# Mutating a minibinder against a Sphingobacterium transcriptional repressor

The target is a transcriptional repressor from Sphingobacterium.

Target sequence, possibly a single domain of the protein: MKKNEADPKQKSIGEASQEALTSQVYEKLINHNFIVNKQRKIVIEGLISQEERTTAEQLWLKIYKTKKISITTVYNTLNILCRNGIAYKFYDEINQAFYMIDQTFFL

Starting minibinder: NPLTKKEIAEIAFKVAKERGMTPKEFVELLKKALKENGKLSEYLERRINRILRAAIEQGFTLEETGEVFIDFDAD

Computed backbone of the complex, before any changes:
């Protein structure tokens, strides 16, 4: 009995996981009648790629280095993700707002 | 004709470059100029400060910071 050998995707495990997570996010939003345009995809992919909390401004400037999008697009996208239980917003001790992917969404 | 926020930012950035300012010094100049032109609300000032904090944390140069605040969608 012979199983197929795994291809070299092991080098891309993080990327494959992010692609699967990103697809689940798009499916959720589409099922709730949200438009998932290119600009929203950029923000969603940016948020998923981060392993730690982010402010909206931190995320925006990271994207801005390679792609000019409006900060309003980032705010609106983050709010949509929070309304759909994909991300959550919280505040630190100085009332700075942070966002993070809700890991329970993917279970 | 009154200056727009974008025009104020362009002028402040030119001055900051000429004087070799840091990103923080540029943003302080920008906020002063916006206030003097009646265009600095408490909401806008908080947003500017949050953007500057993120820019400093990510190591933005003066040039990069200037571009951010000239392209800034303030409304």

All structures and binding effects here come from computation, not experiment.

## Round 1

I51->M/E57->T/E67->I underperforms the starting design, our initial reference, by a wide margin in silico. In the reference, binder I51 nestles against target E57, W60 and I71, binder E57 hydrogen-bonds to target Q58, and binder E67 grazes target Y64. The variant cannot be placed reliably on the target. Flexible methionine may fit that largely hydrophobic patch less well than branched isoleucine, but any of the three mutations could be responsible.

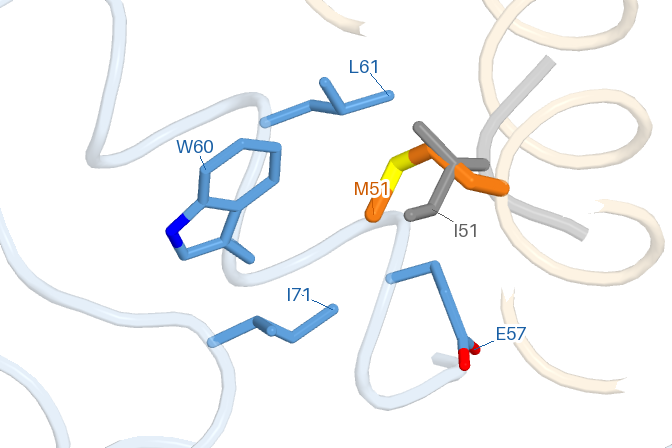
Binder I51->M beside target E57, W60, L61 and I71, with the old side chain gray, the new one orange and target residues blue. Each close-up shows one of several predicted models, with close polar atoms joined by dashes; some don't hold up in repeat predictions, and the text doesn't count them.

## Round 2

With E57->L/F60->R/D71->E, predicted affinity decreases sharply. The binder's loop residue F60 normally rests on target L61 and K65, while its D71 hydrogen-bonds to target Y64 and forms a salt bridge with target K68. No dependable pose emerges. Plausibly, arginine brings an unwelcome positive charge near those lysines, and leucine cannot replace the hydrogen bond to target Q58.

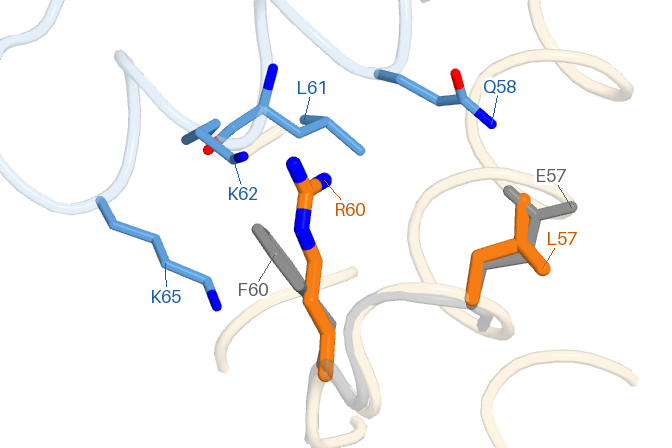
Binder F60->R/E57->L, laid onto the reference pose, with target Q58, L61, K62 and K65.

## Round 3

R53->Q/A55->F/F72->M heavily underperforms in silico. Binder R53 starts with a hydrogen bond to target Q96, whereas binder A55 only skims target L61, and binder F72 target W60 and I71. Shortening the arginine or crowding helix 3 with phenylalanine could hurt, though the variant's placement is too uncertain to tell.

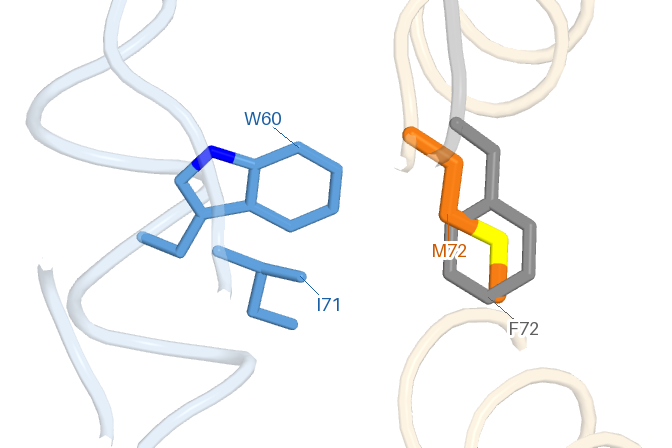
Binder F72->M near target W60 and I71.

## Round 4

E57->R/F60->Y/E67->K leaves predicted affinity essentially unchanged, so the reference stays. Binder Y60 keeps the ring against target L61 and K65 and adds a hydrogen bond to the L61 backbone. Binder R57 leans on target Q58 without the former hydrogen bond, and position 67 remains marginal. A gain and a loss may be cancelling out.

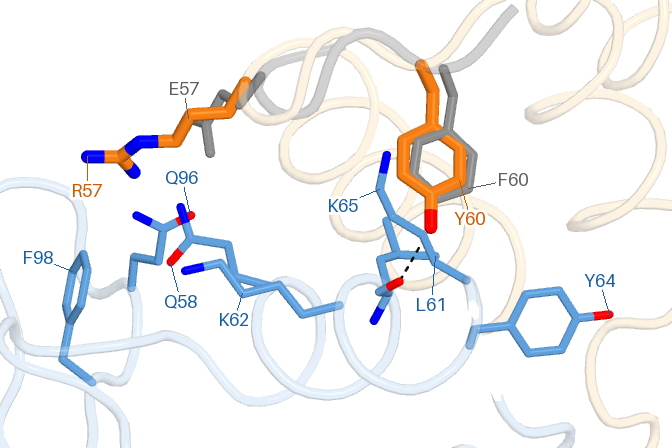
Binder F60->Y/E57->R with target Q58, L61, K62, Y64, K65, Q96 and F98.

## Round 5

For R50->L/V68->T/D71->S, predicted affinity decreases. Binder L50 touches target E57 and Q96 but cannot keep arginine's salt bridge to E57. Binder S71 retains the hydrogen bond to target Y64 while losing the salt bridge to K68, and the more polar binder T68 holds target W60 and L61 but not Y64. Binder Q58 also loses some contacts. Removing complementary charges probably contributes.

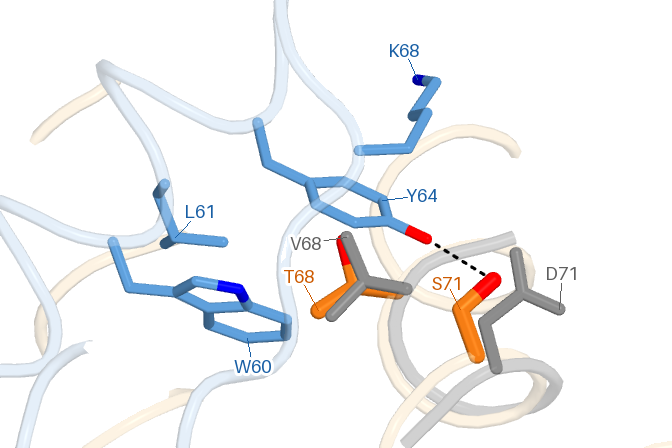
Binder V68->T/D71->S with target W60, L61, Y64 and K68.

## Round 6

The pair I51->F/F60->M underperforms badly in silico, and no trustworthy complex is obtained. Both positions remain hydrophobic, which suggests that shape matters too. Phenylalanine may be too bulky beside target W60 and I71, and methionine offers no flat ring to target L61 and K65.

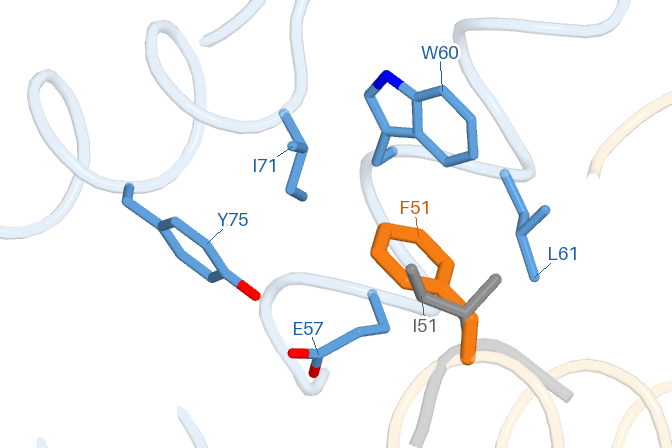
Binder I51->F among target E57, W60, L61, I71 and Y75.

## Round 7

R47->H/R53->Y/Q58->R brings a large decrease in predicted affinity. In the reference, binder R47 lies against target Y75 and binder R53 bonds to target Q96. Binder Q58 touches target L61 and hydrogen-bonds to the backbone of target Q58 and K62. All of these are put at risk, but without a reliable pose the cause stays open.

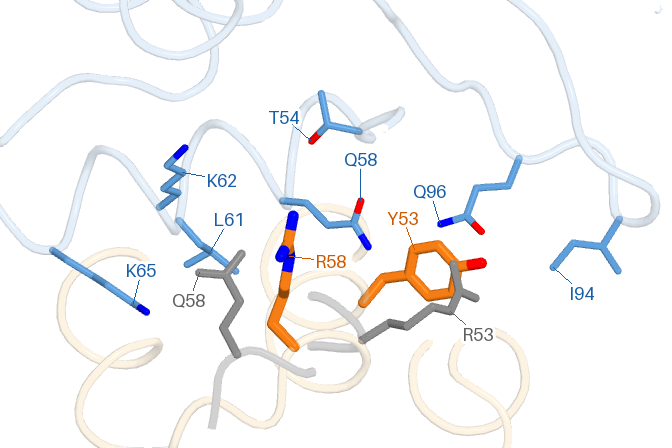
Binder Q58->R/R53->Y with target residues including Q58, L61, K62, K65 and Q96.

## Round 8

R50->E/Q58->N/D71->E strongly underperforms in silico, and its binding geometry is unresolved. Reversing the charge of binder R50 would be expected to turn its salt bridge with target E57 into repulsion. Asparagine at binder position 58 may also be too short to reach the target backbone.

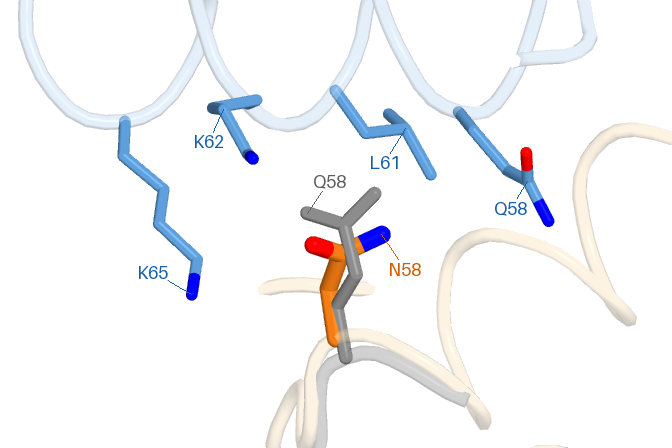
Binder Q58->N, overlaid on the reference pose, with target Q58, L61, K62 and K65.

## Round 9

With E45->D/Q58->E/F60->Y, predicted affinity increases greatly, and this variant becomes the reference. Binder E58 exchanges glutamine's contacts for a hydrogen bond to target Q58, packing against target K62 and a backbone hydrogen bond with target K65. Binder Y60 again adds a bond to the target L61 backbone, while position 45 has no lasting contact before or after.

An acid plausibly suits this lysine-rich stretch, and tyrosine supplies a hydroxyl without giving up the ring. Still, no single mutation can take the credit.

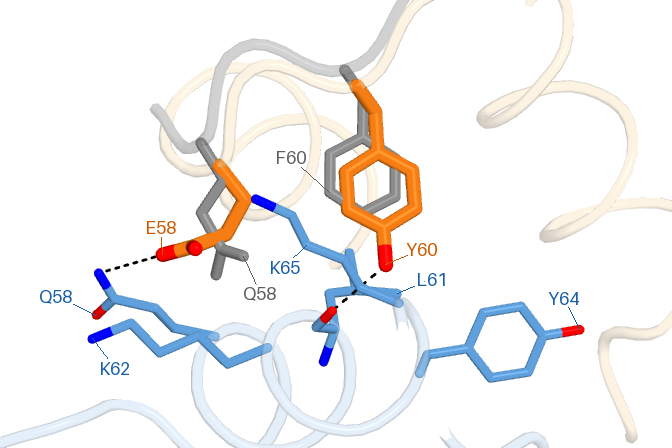
Binder Q58->E/F60->Y facing target Q58, L61, K62, Y64 and K65.

## Round 10

E57->Q/I70->A outperforms the new reference in silico, and both mutations are carried forward. Binder position 57 now only brushes target Q58, as either glutamate or glutamine, and position 70 has no stable contact in either form. The contacts do not explain the gain.

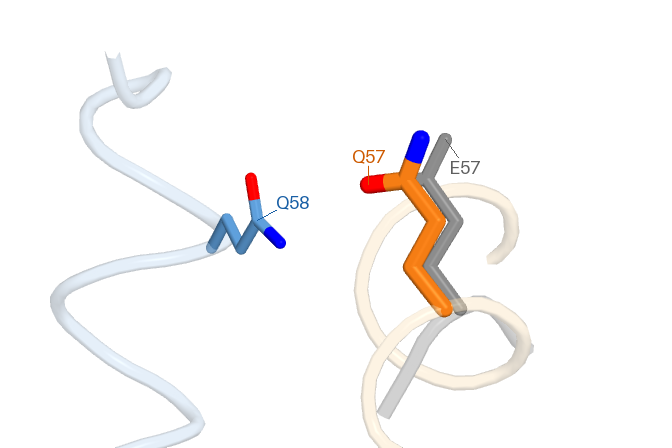
Binder E57->Q next to target Q58.

## Round 11

After Q57->E/E58->Q/Y60->W, predicted affinity decreases steeply. Binder W60 covers target L61, Y64 and K65 but lacks tyrosine's hydrogen bond to the L61 backbone. Binder Q58 bonds to the backbone of target Q58 and gives up glutamate's contacts with target K62 and K65. New links from binder E57, R50 and E67 to target Q58, Y75 and K68, respectively, evidently do not compensate.

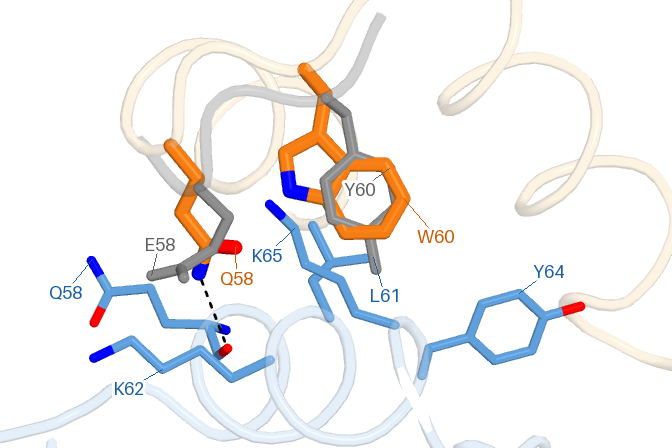
Binder E58->Q/Y60->W with target Q58, L61, K62, Y64 and K65.

## Round 12

I51->N/Y60->V/D75->R severely underperforms in silico, with no convincing docked arrangement. Asparagine puts a polar group where binder I51 meets target W60, and valine removes both the ring and the hydroxyl of binder Y60. These seem likelier causes than the change at binder D75, which hardly reaches target S70 and T72.

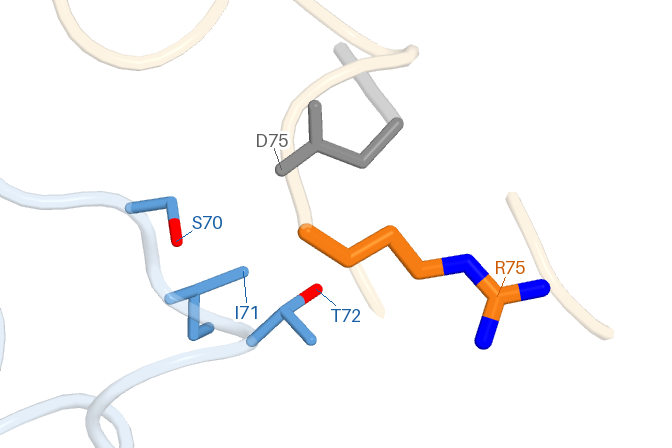
Binder D75->R, superimposed on the reference pose, near target S70, I71 and T72.

## Round 13

N1->M/L52->A/D73->L increases predicted affinity and becomes the reference. None of these positions steadily touches the target, before or after. Elsewhere, binder Y60 gains packing against target Y64 and a hydrogen bond to the target K65 backbone, while binder E67 loses its packing with Y64. The effect may be indirect, through a small change in how the binder sits.

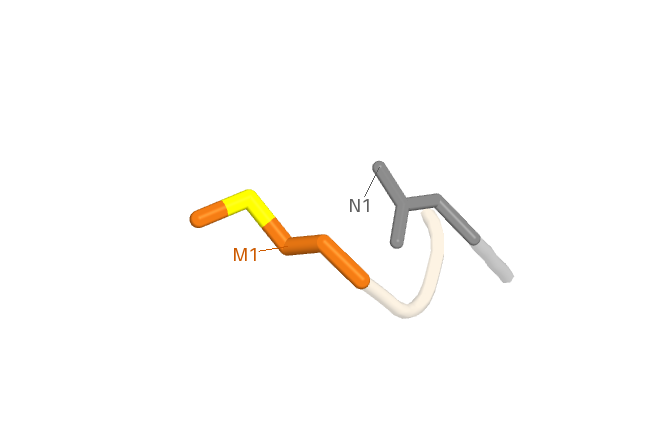
Binder N1->M, with no target residue near enough to draw.

## Round 14

V15->I/R19->Q/L62->V performs on a par with the reference in silico and is not kept. These positions, in binder helices 1 and 4, make no persistent target contact in either version. Binder Y60 loses its bond to the target K65 backbone, which suggests that this bond alone is not decisive.

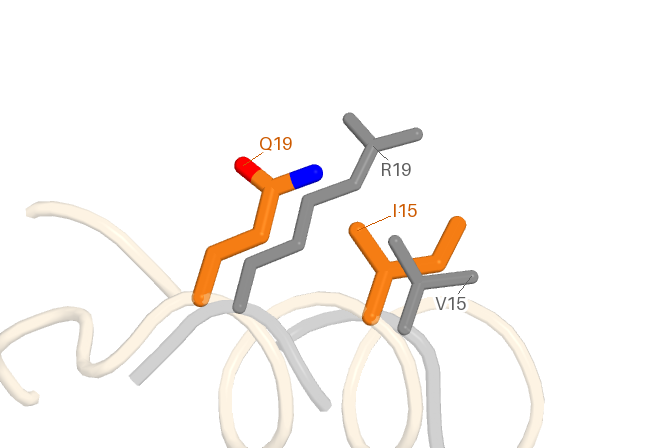
Binder V15->I/R19->Q, with no target residue within drawing distance.

## Round 15

With R47->A/E58->D/E67->M, the decrease in predicted affinity is large. Binder D58 merely grazes target Q58 and L61, losing glutamate's hold on target Q58, K62 and K65. Binder Y60 also loses its Y64 packing and K65 backbone bond, and binder A47 drops arginine's faint contacts. Gains from binder M67, Q57 and D71 to target Y64, Q58 and K68 do not rescue it. Since aspartate keeps the charge, reach may be what position 58 is missing.

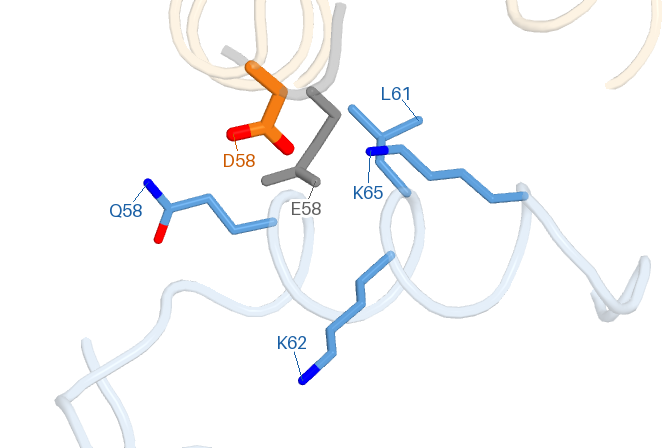
Binder E58->D with target Q58, L61, K62 and K65.

## Round 16

R53->F/Y60->F/D71->E underperforms by a long way in silico. Each mutation removes hydrogen bonding: binder F53 leaves target Q96, binder F60 still packs but cannot bond to the target L61 and K65 backbone, and binder E71 rests on target W60 instead of bonding to Y64. Binder E58 loses its bond to target Q58 as well. Added packing from binder E67 and F72 seems a poor substitute.

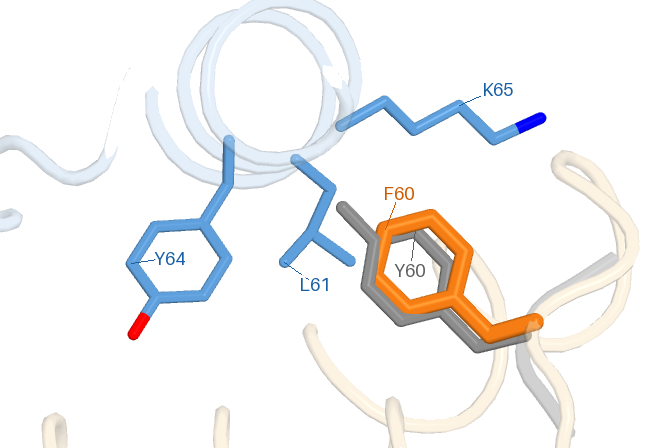
Binder Y60->F against target L61, Y64 and K65.

## Round 17

E58->R/E67->R/F72->Y decreases predicted affinity. Binder R58 lies along target L61 and K62 without glutamate's hydrogen bonds, and binder Y60 loses its bond to target K65, although binder R47 and Q57 gain bonds to target Y75 and Q58. Binder Y72 meets target I71 as phenylalanine does, and binder R67 stays peripheral. Replacing acids with arginines near the target's lysines is a plausible cost.

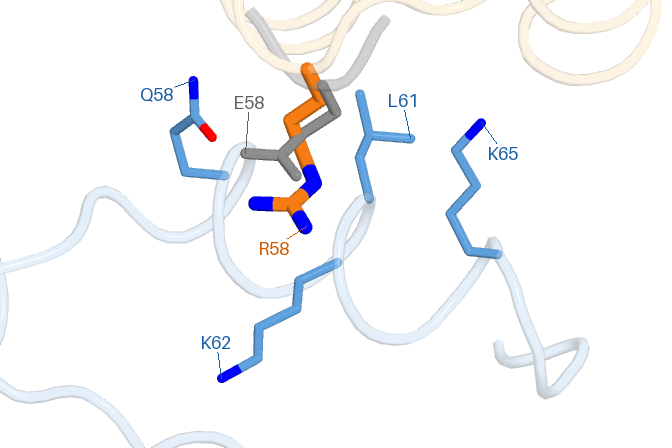
Binder E58->R beside target Q58, L61, K62 and K65.

## Round 18

R50->Q/R53->S/A54->V greatly underperforms in silico. Binder Q50 loses the salt bridge to target E57, and binder S53 no longer reaches target Q96. The larger binder V54 adds target L61 to alanine's contacts with target E57 and Q58, yet binder I51 leaves target I71 and binder E58 loses its bond to target Q58. Valine may be wedging the helices apart. Binder R47 picks up target E57 and Y75, apparently to little avail.

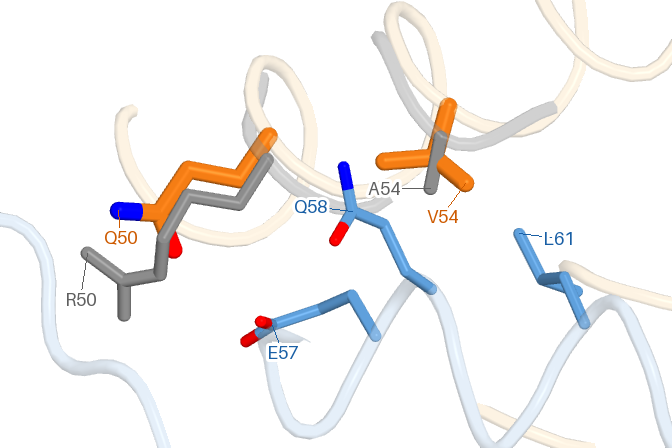
Binder A54->V/R50->Q with target E57, Q58 and L61.

## Round 19

For K5->A/Q57->E/E58->Q, predicted affinity holds roughly steady, and the reference is retained. Binder Q58 replaces glutamate's interactions with hydrogen bonds to the backbone of target Q58 and K62 and packing against target L61 and K62. Binder position 57 stays marginal and position 5 stays off the interface. Round 11 shares two of these mutations, which points toward Y60->W as the liability there, although the backgrounds differ.

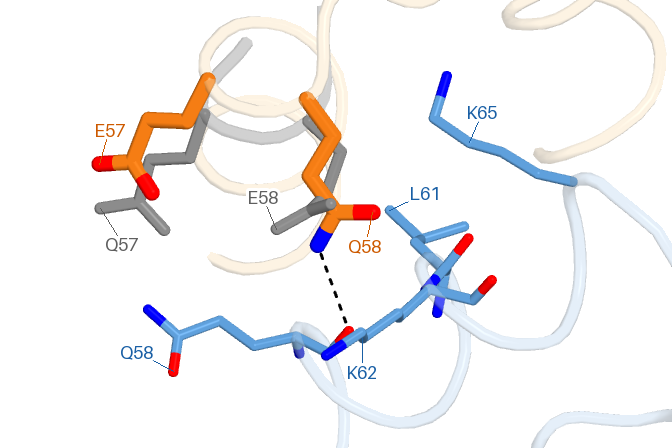
Binder E58->Q/Q57->E with target Q58, L61, K62 and K65.

## The final design and what the target wants

The best design overall is the reference from round 13, carrying N1->M/E45->D/L52->A/E57->Q/Q58->E/F60->Y/I70->A/D73->L. It far outperforms the start in silico, and its interface is predicted with confidence.

Final sequence: MPLTKKEIAEIAFKVAKERGMTPKEFVELLKKALKENGKLSEYLDRRINRIARAAIQEGYTLEETGEVFADFLAD

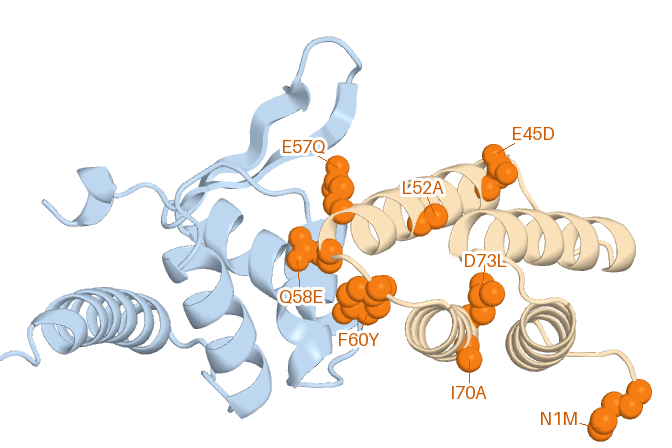
The final complex, with the target pale blue, the binder pale orange and side chains that differ from the start as orange spheres.

Every round combines mutations, so preferences at individual positions are inferences. The predictions favor a hydrophobic center, with binder I51, V68 and F72 together covering target W60, L61, Y64 and I71, and a small A54 against target E57 and Q58.

At binder position 60 they favor tyrosine, which both packs against the target helix and hydrogen-bonds to its backbone. At position 58 they favor glutamate, with the similarly long glutamine tolerated in round 19. Around the rim, they favor keeping binder R50 for target E57, binder R53 for target Q96 and binder D71 for target Y64.

The changes to avoid, as modelled, are replacing binder I51, shortening position 58 or making it arginine, putting tryptophan or a nonaromatic residue at 60, and giving up R50, R53 or D71. Every variant containing one of these underperforms in silico, even when it gains contacts elsewhere.